A phenylalanine on a loop, just after a proline, is the landmark of this site. From it a largely hydrophobic surface runs across the neighbouring helices, bordered by a few charged side chains. The target is a DUF374 domain-containing protein from Hyphomicrobiales, possibly a single domain of it, and the binder is a helical minibinder of 75 residues. Every structure and binding effect described here, however plausible, is computed and has not been measured.

Target sequence: MTAPATTPHARGLKDHPFVRWLFGAVLIGGYLRFIRMTSRVVYDPPDCWQKAQADWPVIAVSWHGQSNLAYACIPDTSNLALLISNHPDGQMAAAMARSFGYRTIEAAGTSDARAQASGGLAAFRGMLKALKDGTTLFATADIPPIPGRNVSLGMIALARRSGRPVFAIATASSRRKILTRVWDRMQMNYPFSTIAFVAEGPIWMSDKAVSDEAYAAELKAALDRVLERAFAIADGKAQ

Starting binder: SIEELRKEMDELADEFSELYMNAMMTFYDAMDNGDNLEEFLKFAKKYGKKFASLMKKFFEVKKKLKEEEEKEKKQ

Here is the predicted structure of the unmutated complex.
């Protein structure tokens, strides 16, 4: 009988809770904090946080590749939640998010079609419940498998079903590199910069006469406007 | 000299970003291709030391820049 010596279960380091914390919270979260601490932040409009609070809870939305700095620029994260995939890459993002004080709502991983389908519905219900309980959501509009810079119709459905307004958000830093060959055109940010945090809202999506596609086009236009303005402010080219 | 110090700050910003990107790639590769926690922690210590070294440079340049700016302000 050739009982193999118990072969150690081949576990990727991504499953190790300490590794997730070290990579997500310390490396990623720490660098975002470092950028935030060494940079001046310009909020446009200056009262955008107060405007969001006046309509709380809201659905704050950004482009996926342009969202990282926003996590470090929110004044009070205690009543905000992020949607996080429960596959290993998502769990490191969750560790980063929790290090900033955000709550997380988990979706099914991408490795099992049945779990993925049921996880998507559970995530949508979780987001609706969070909004009903008074928790604001911070989400990205262009979530895979949706192509980058395209608005998920699931976002429109969430806004309709919850009855809560959307705020389009963008961040940009004066020292940055845009990875144009990556699907989400990810913004890489450098310390010792000026950070622009731009918001536009509230955007209400409750008119039954307006199609989901029309609302998605409106949101896409708003997201593009706030991003363009964030770049202009960060580069010192705006009023 | 203020111009030289501001150039050093720009170079430090690039060095911090490069260090971060190199750390990201190293840790991600280790997580994808390995299961050795001890080696992962060695990388964490290595990059922590490099970050601390850059922080020392930053505080030195920042101190000199503040001093030079105050001298020119009084003149």
């Amino acid at each position: 009988m050739t009982a193999p010596a118990t072969t150690p279960h081949a576990r990727g380091l991504k499953d190790h809770p300490f590794v997730r914390w070290l990579f997500g919270a310390v490396l990623i979260g720490g660098y975002l904090r470092f950028i935030r601490m060494t940079s001046r932040v310009v909020y446009d409009p200056p009262d955008c946080w107060q405007k969001a609070q006046a309509d709380w809870p809201v659905i704050a939305v950004s482009w996926h590749g342009q969202s990282n700095l926003a996590y470090a620029c929110i004044p009070d994260t205690s009543n905000l939640a992020l949607l996080i995939s429960n596959h290993p890459d998502g769990q490191m993002a969750a560790a980063m998010a929790r290090s900033f004080g955000y709550r997380t709502i988990e979706a099914a991983g991408t490795s099992d079609a049945r779990a993925q389908a049921s996880g998507g519905l559970a995530a949508f219900r979780g987001m609706l419940k969070a909004l009903k309980d008074g928790t604001t959501l911070f989400a990205t509009a262009d979530i895979p498998p949706i192509p980058g810079r395209n608005v998920s119709l699931g976002m429109i459905a969430l806004a309709r079903r919850s009855g809560r307004p959307v705020f389009a958000i963008a961040t940009a830093s004066s020292r940055r590199k845009i990875l144009t060959r990556v699907w989400d055109r990810m913004q890489m940010n450098y310390p010792f910069s000026t950070i622009a945090f731009v918001a536009e809202g509230p955007i209400w999506m409750s008119d039954k006469a307006v199609s989901d596609e029309a609302y998605a086009a409106e949101l896409k236009a708003a997201l593009d406007r706030v991003l363009e303005r964030a770049f202009a402010i960060a580069d010192g080219k705006a009023q | 000299s203020i111009e030289e110090l501001r150039k050093e700050m720009d170079e430090l910003a690039d060095e911090f970003s490069e260090l971060y990107m190199n750390a990201m790639m190293t840790f991600y590769d280790a997580m994808d291709n390995g299961d050795n926690l001890e080696e992962f922690l060695k990388f964490a210590k290595k990059y922590g030391k490099k970050f601390a070294s850059l922080m020392k440079k930053f505080f030195e340049v920042k101190k000199k820049l503040k001093e030079e700016e105050e001298k020119e302000k009084k003149q």

The landmark is target F192. In the starting model, the binder's first helix does most of the work: A13 and F16 lie against target F192, while Y20, M24, F27 and M31 cover the helical surface that includes target F23, L27 and Y31. Binder D10 forms a salt bridge with target R175, and binder D32 forms one with target K14. The second helix adds L37, F40, L41, F51, M55 and F58. Each step alters the working design, meaning the best binder so far, and is compared with it.

## Step 1: M31I and F58Y

The M31I and F58Y variant is predicted to be less able to bind the target. On the first helix, M31 reaches target L13, K14, V19, F23 and M92. Isoleucine keeps all of these except L13, and nearby binder Y28 loses its hydrogen bond and packing with target K14. On the second helix, Y58 meets target F192 just as F58 does.

A shorter, branched side chain may fill this patch less well than flexible methionine, though the added hydroxyl at 58 could also carry a cost. Neither substitution is kept.

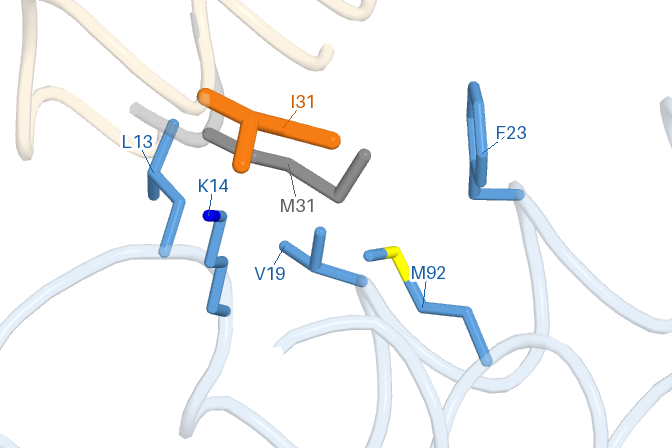
M31I beside target L13, K14, V19, F23 and M92, with the old side chain in gray, the new one in orange and target residues in blue. Only one of the repeated predictions is pictured each time, with dashes for its possible hydrogen bonds; only those that persist from model to model count as bonds in the text.

## Step 2: Y20W and L37V

When it comes to Y20W and L37V, predicted binding gets much worse. In the working design, Y20 lies midway along the first helix against target L27 and Y31, and L37 rests on target H16 from the start of the second helix. The variant cannot be placed reliably on the target, so there are no new contacts to interpret. Tryptophan may be too bulky, or valine too short, and the pair is set aside.

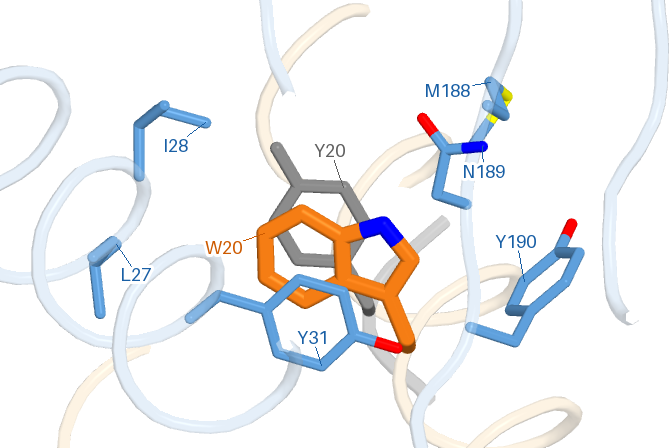
Y20W with target L27, I28, Y31, M188, N189 and Y190.

## Step 3: L37H and L41F

The binder with L37H and L41F is a far weaker predicted hit than the working design. These leucines sit a turn apart on the second helix, against target H16 and F18 respectively. Histidine brings polarity and phenylalanine brings bulk, and again the model settles on no trustworthy binding arrangement. Both variants that replace L37 fare badly, which hints that it matters, but each has another substitution too. Both leucines stay.

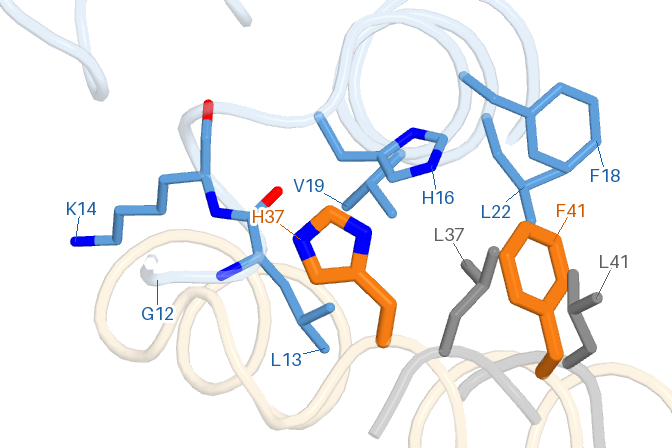
L37H and L41F, laid onto the earlier design's pose, near target L13, H16, F18, V19 and L22.

## Step 4: D10M and N36D

Following D10M and N36D, the binder is expected to bind the target more strongly. Position 10, on the first helix, gives up its salt bridge with target R175, and the methionine packs against target F192. Loop position 36 only grazes target L13, whether as asparagine or aspartate.

The surroundings adjust as well. Binder F16 and S17 both gain packing with target Y31, and S17 also forms a hydrogen bond to it. Meanwhile binder A13 leaves target R175, binder F16 leaves target F192, and binder F51 leaves target F34. An exposed salt bridge competes with water, so covering an aromatic ring may be the better use of position 10. That reading is tentative, since the substitutions arrive together. Both enter the working design.

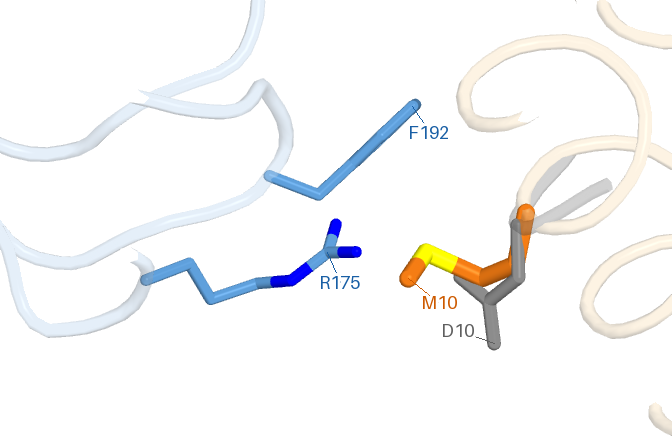
D10M with target R175 and F192, the old binder laid onto the new pose.

## Step 5: D32E and K73A

When you put D32E and K73A into the binder, predicted affinity holds. At the end of the first helix, glutamate preserves the salt bridge with target K14 and also packs against that lysine, but it brings its charge near the similarly charged target D89. Binder Y28 gains packing with target D89, and these small gains and costs may cancel. Position 73, late in the second helix, has no lasting contact with the target in either form. The working design is unchanged.

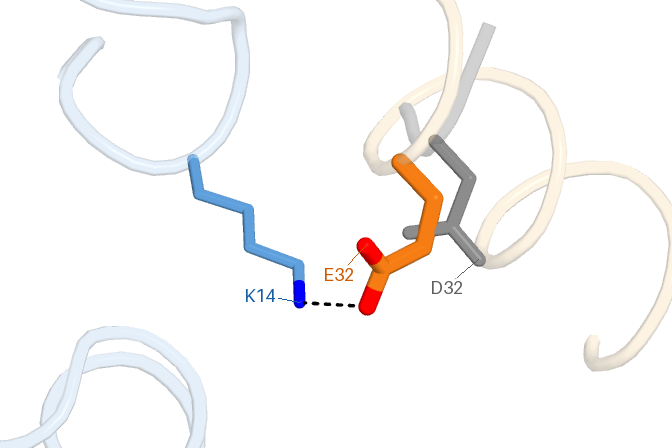
D32E next to target K14.

## Step 6: D35N

With D35N, the modelled association with the target seems to hold. This residue is in the loop between the binder's helices. Aspartate only brushes target L13, and asparagine brushes target G12 and L13. The charge appears to matter little in so marginal a position, and D35 stays.

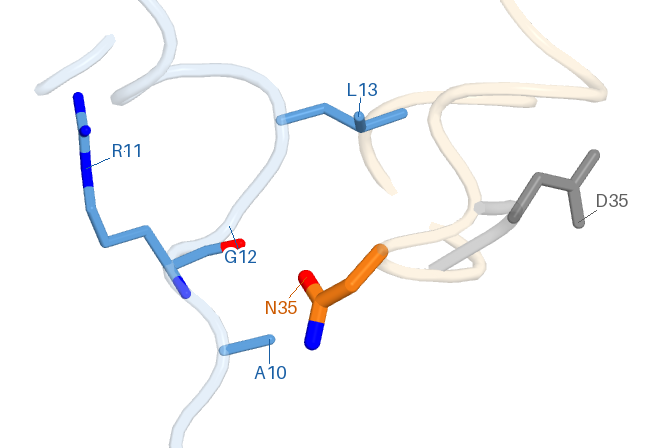
D35N near target A10, R11, G12 and L13, the old binder laid onto the new pose.

## Step 7: M9L and M25A

The M9L and M25A variant is predicted to be better able to bind the target. Both positions are on the first helix. In the working design M9 lies against target F192, and leucine keeps that contact, while position 25 has no consistent target partner before or after. On the second helix, binder F59 gains packing with target M37.

Leucine has less flexibility to lose on binding than methionine, and alanine favors a helix. Either might help, but the contacts do not tell us which. Both are carried forward.

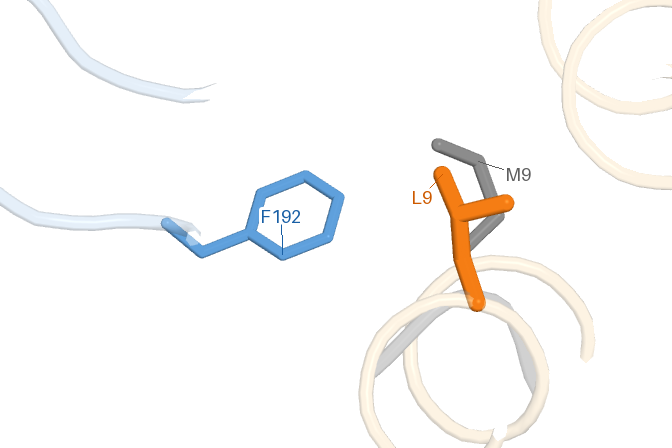
M9L beside target F192.

## Step 8: Y28D and F59Y

When it comes to Y28D and F59Y, predicted binding gets worse. The ring of Y28, on the first helix, lies against target K14 and F23, whereas aspartate scarcely reaches F23. On the second helix, Y59 preserves the contact that F59 makes with target M37.

The lost aromatic packing is the likelier cause, perhaps compounded by placing an acid in the neighbourhood of target D89, although a cost from the hydroxyl at 59 cannot be excluded. The pair is dropped.

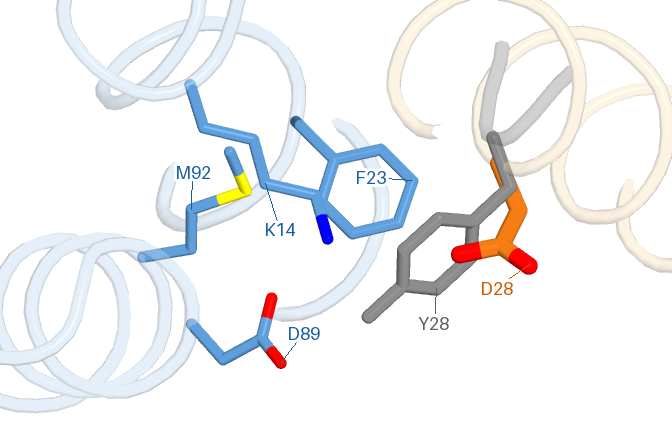
Y28D with target K14, F23, D89 and M92.

## Step 9: A13G

The binder with A13G is a stronger predicted hit than the working design. On the first helix, the methyl group of A13 sits against target F34, P191 and F192. Glycine makes only glancing contact with them.

This substitution comes alone, so it earns the credit, but the contacts do not explain the gain. Glycine usually destabilizes a helix, and here it also gives up packing. Possibly the space is tight enough that removing a methyl group lets the helix settle more comfortably. G13 joins the working design.

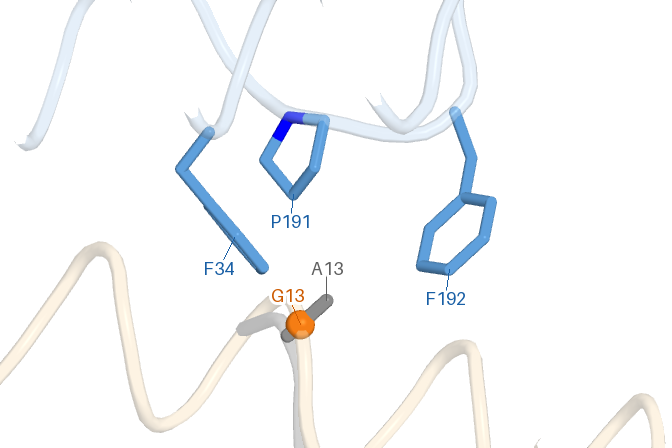
A13G facing target F34, P191 and F192.

## Step 10: F51W and F59L

Following F51W and F59L, the binder is expected to bind the target more weakly. Both positions are on the second helix. F51 by now rests on target L27, but tryptophan moves to target Y31, and binder F16 loses its own contact with that tyrosine. Leucine at 59 no longer holds the contact with target M37.

The larger ring may crowd out a neighbour while the smaller side chain falls short of its partner. We cannot apportion the loss, and both phenylalanines remain.

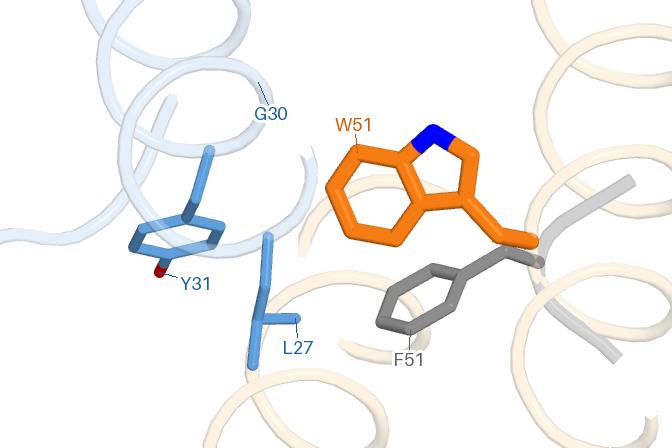
F51W with target L27, G30 and Y31.

## Step 11: S1G and E18D

When you put S1G and E18D into the binder, predicted affinity stays about level. Position 1 is the start of the chain, and position 18 is on the first helix. Neither engages the target consistently before or after, which probably explains the lack of effect. The substitutions are not adopted.

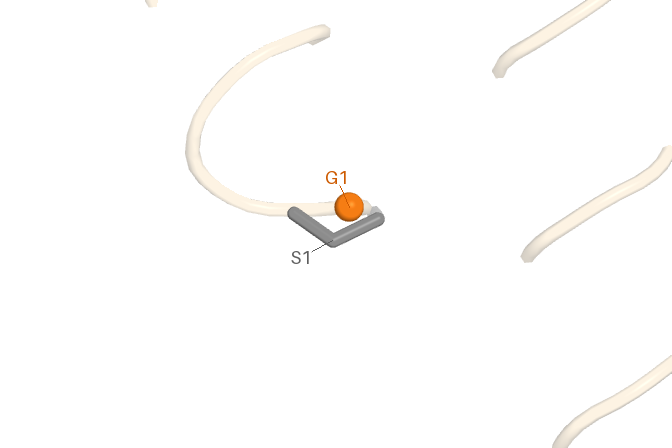
S1G, with no target residue close enough to be drawn.

## Step 12: E18D and E70A

With E18D and E70A, the modelled association seems to hold. Position 18 again makes no lasting contact, and neither does position 70, far along the second helix. Shortening one acid and removing another appears harmless when neither has a partner on the target. The working design stays as it is.

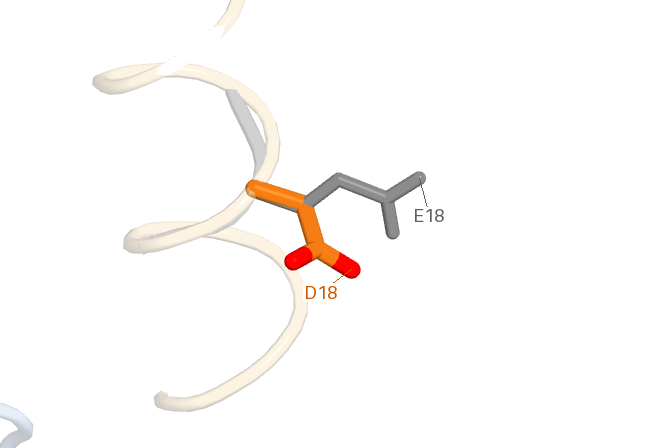
E18D, with no target residue near enough to show.

## Step 13: F40E

The F40E variant is predicted to be far less able to bind the target. F40, early in the second helix, packs against target L13 and V19. Glutamate keeps hold of neither, and the binder shifts on the target. Binder S17 loses its hydrogen bond and packing with target Y31, and binder A23 leaves target L27.

New contacts do form: binder D14 packs on target Y190, binder E18 hydrogen-bonds to it, and binder S17 bonds to the backbone of target N189. They evidently do not compensate. A charged side chain is a poor match for leucine and valine, and this lone substitution suggests that F40 helps to position the whole binder. F40 is retained.

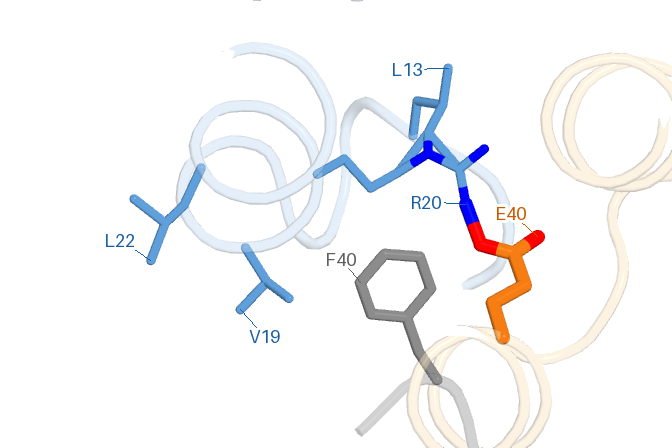
F40E with target L13, V19, R20 and L22.

## Step 14: D32E and D35N

When it comes to D32E and D35N together, predicted binding stays where it was. E32 again keeps the salt bridge with target K14 while approaching the negative charge of target D89. Loop position 35 still only skims target L13, and binder M31 loses its contact with that leucine. As in steps 5 and 6, these conservative exchanges seem to be tolerated without benefit, and they are not taken up.

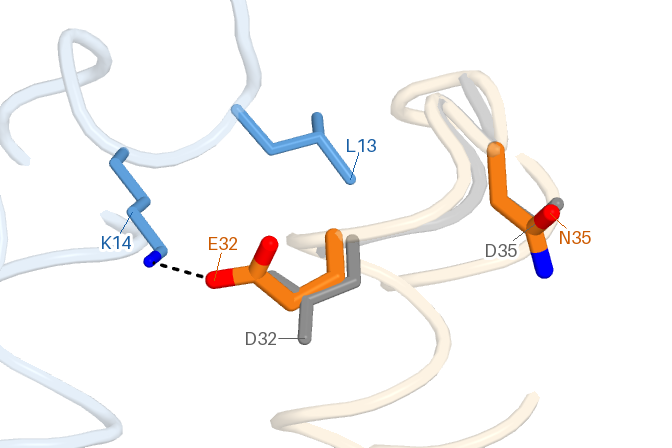
D32E and D35N beside target L13 and K14.

## Step 15: L9Y and F27K

The binder with L9Y and F27K is a much weaker predicted hit than the working design. On the first helix, Y9 keeps the contact that L9 makes with target F192. Further along, F27 lies on target F23 and L27, whereas lysine touches F23 and M92 and loses L27.

The changes of step 13 recur: binder S17 leaves target Y31, binder A23 leaves target L27, and binder D14, S17 and E18 take up contacts with target N189 or Y190. A charge on the hydrophobic face is the natural suspect, though the bulk of Y9 may contribute. Neither substitution is kept.

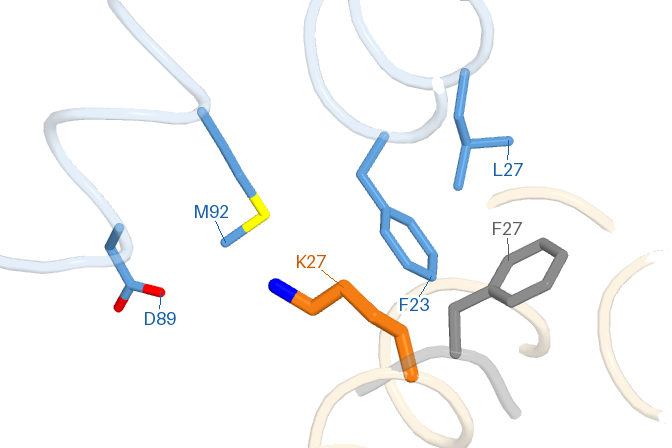
F27K with target F23, L27, D89 and M92.

## The resulting design

The best design overall is the one from step 9, carrying M9L, D10M, A13G, M25A and N36D. It is predicted to bind far better than the starting binder, and its interface is modelled with confidence.

Final binder: SIEELRKELMELGDEFSELYMNAMATFYDAMDNGDDLEEFLKFAKKYGKKFASLMKKFFEVKKKLKEEEEKEKKQ

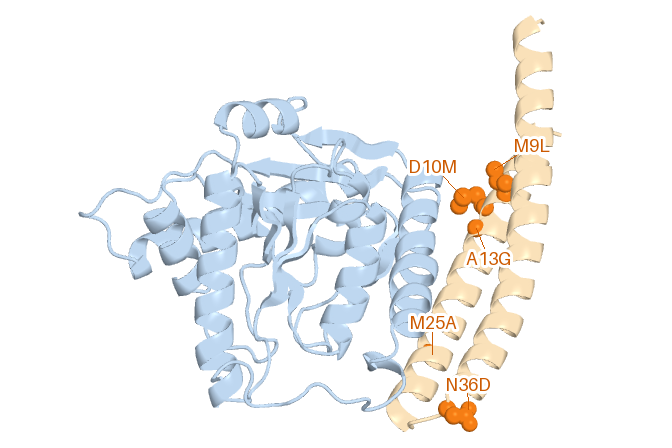
The whole final complex, with the target in pale blue, the binder in pale orange and side chains that differ from the start as orange spheres.

## What this target wants

The predictions favor a continuous hydrophobic face. Around target F192, they favor nonpolar side chains at binder positions 9 and 10, here leucine and methionine, with glycine at 13 and F58 alongside. In the middle, binder F16, Y20, M24, F27 and F51 cover target F23, L27, Y31 and F34, while binder M55 and F59 reach target F34 and M37. At the other end, binder Y28, M31, L37, F40 and L41 supply aromatic and aliphatic packing on the stretch from target L13 to F23. The evidence is most direct for G13 and F40, since the others are changed only in pairs or not at all.

A few polar contacts complete the model. Binder S17 and Y28 hydrogen-bond to target Y31 and D89 respectively, binder D14 now pairs with target R175, and either acid at binder position 32 can pair with target K14.

The predictions argue against charges in place of the aromatic residues at binder position 40 and, less certainly, 27 and 28. They also counsel caution with larger rings at 9, 20, 41 and 51, and with replacing M31, L37 or F59. The changes tried at binder positions 1, 18, 35, 70 and 73, which have little or no contact with the target, leave predicted binding about the same.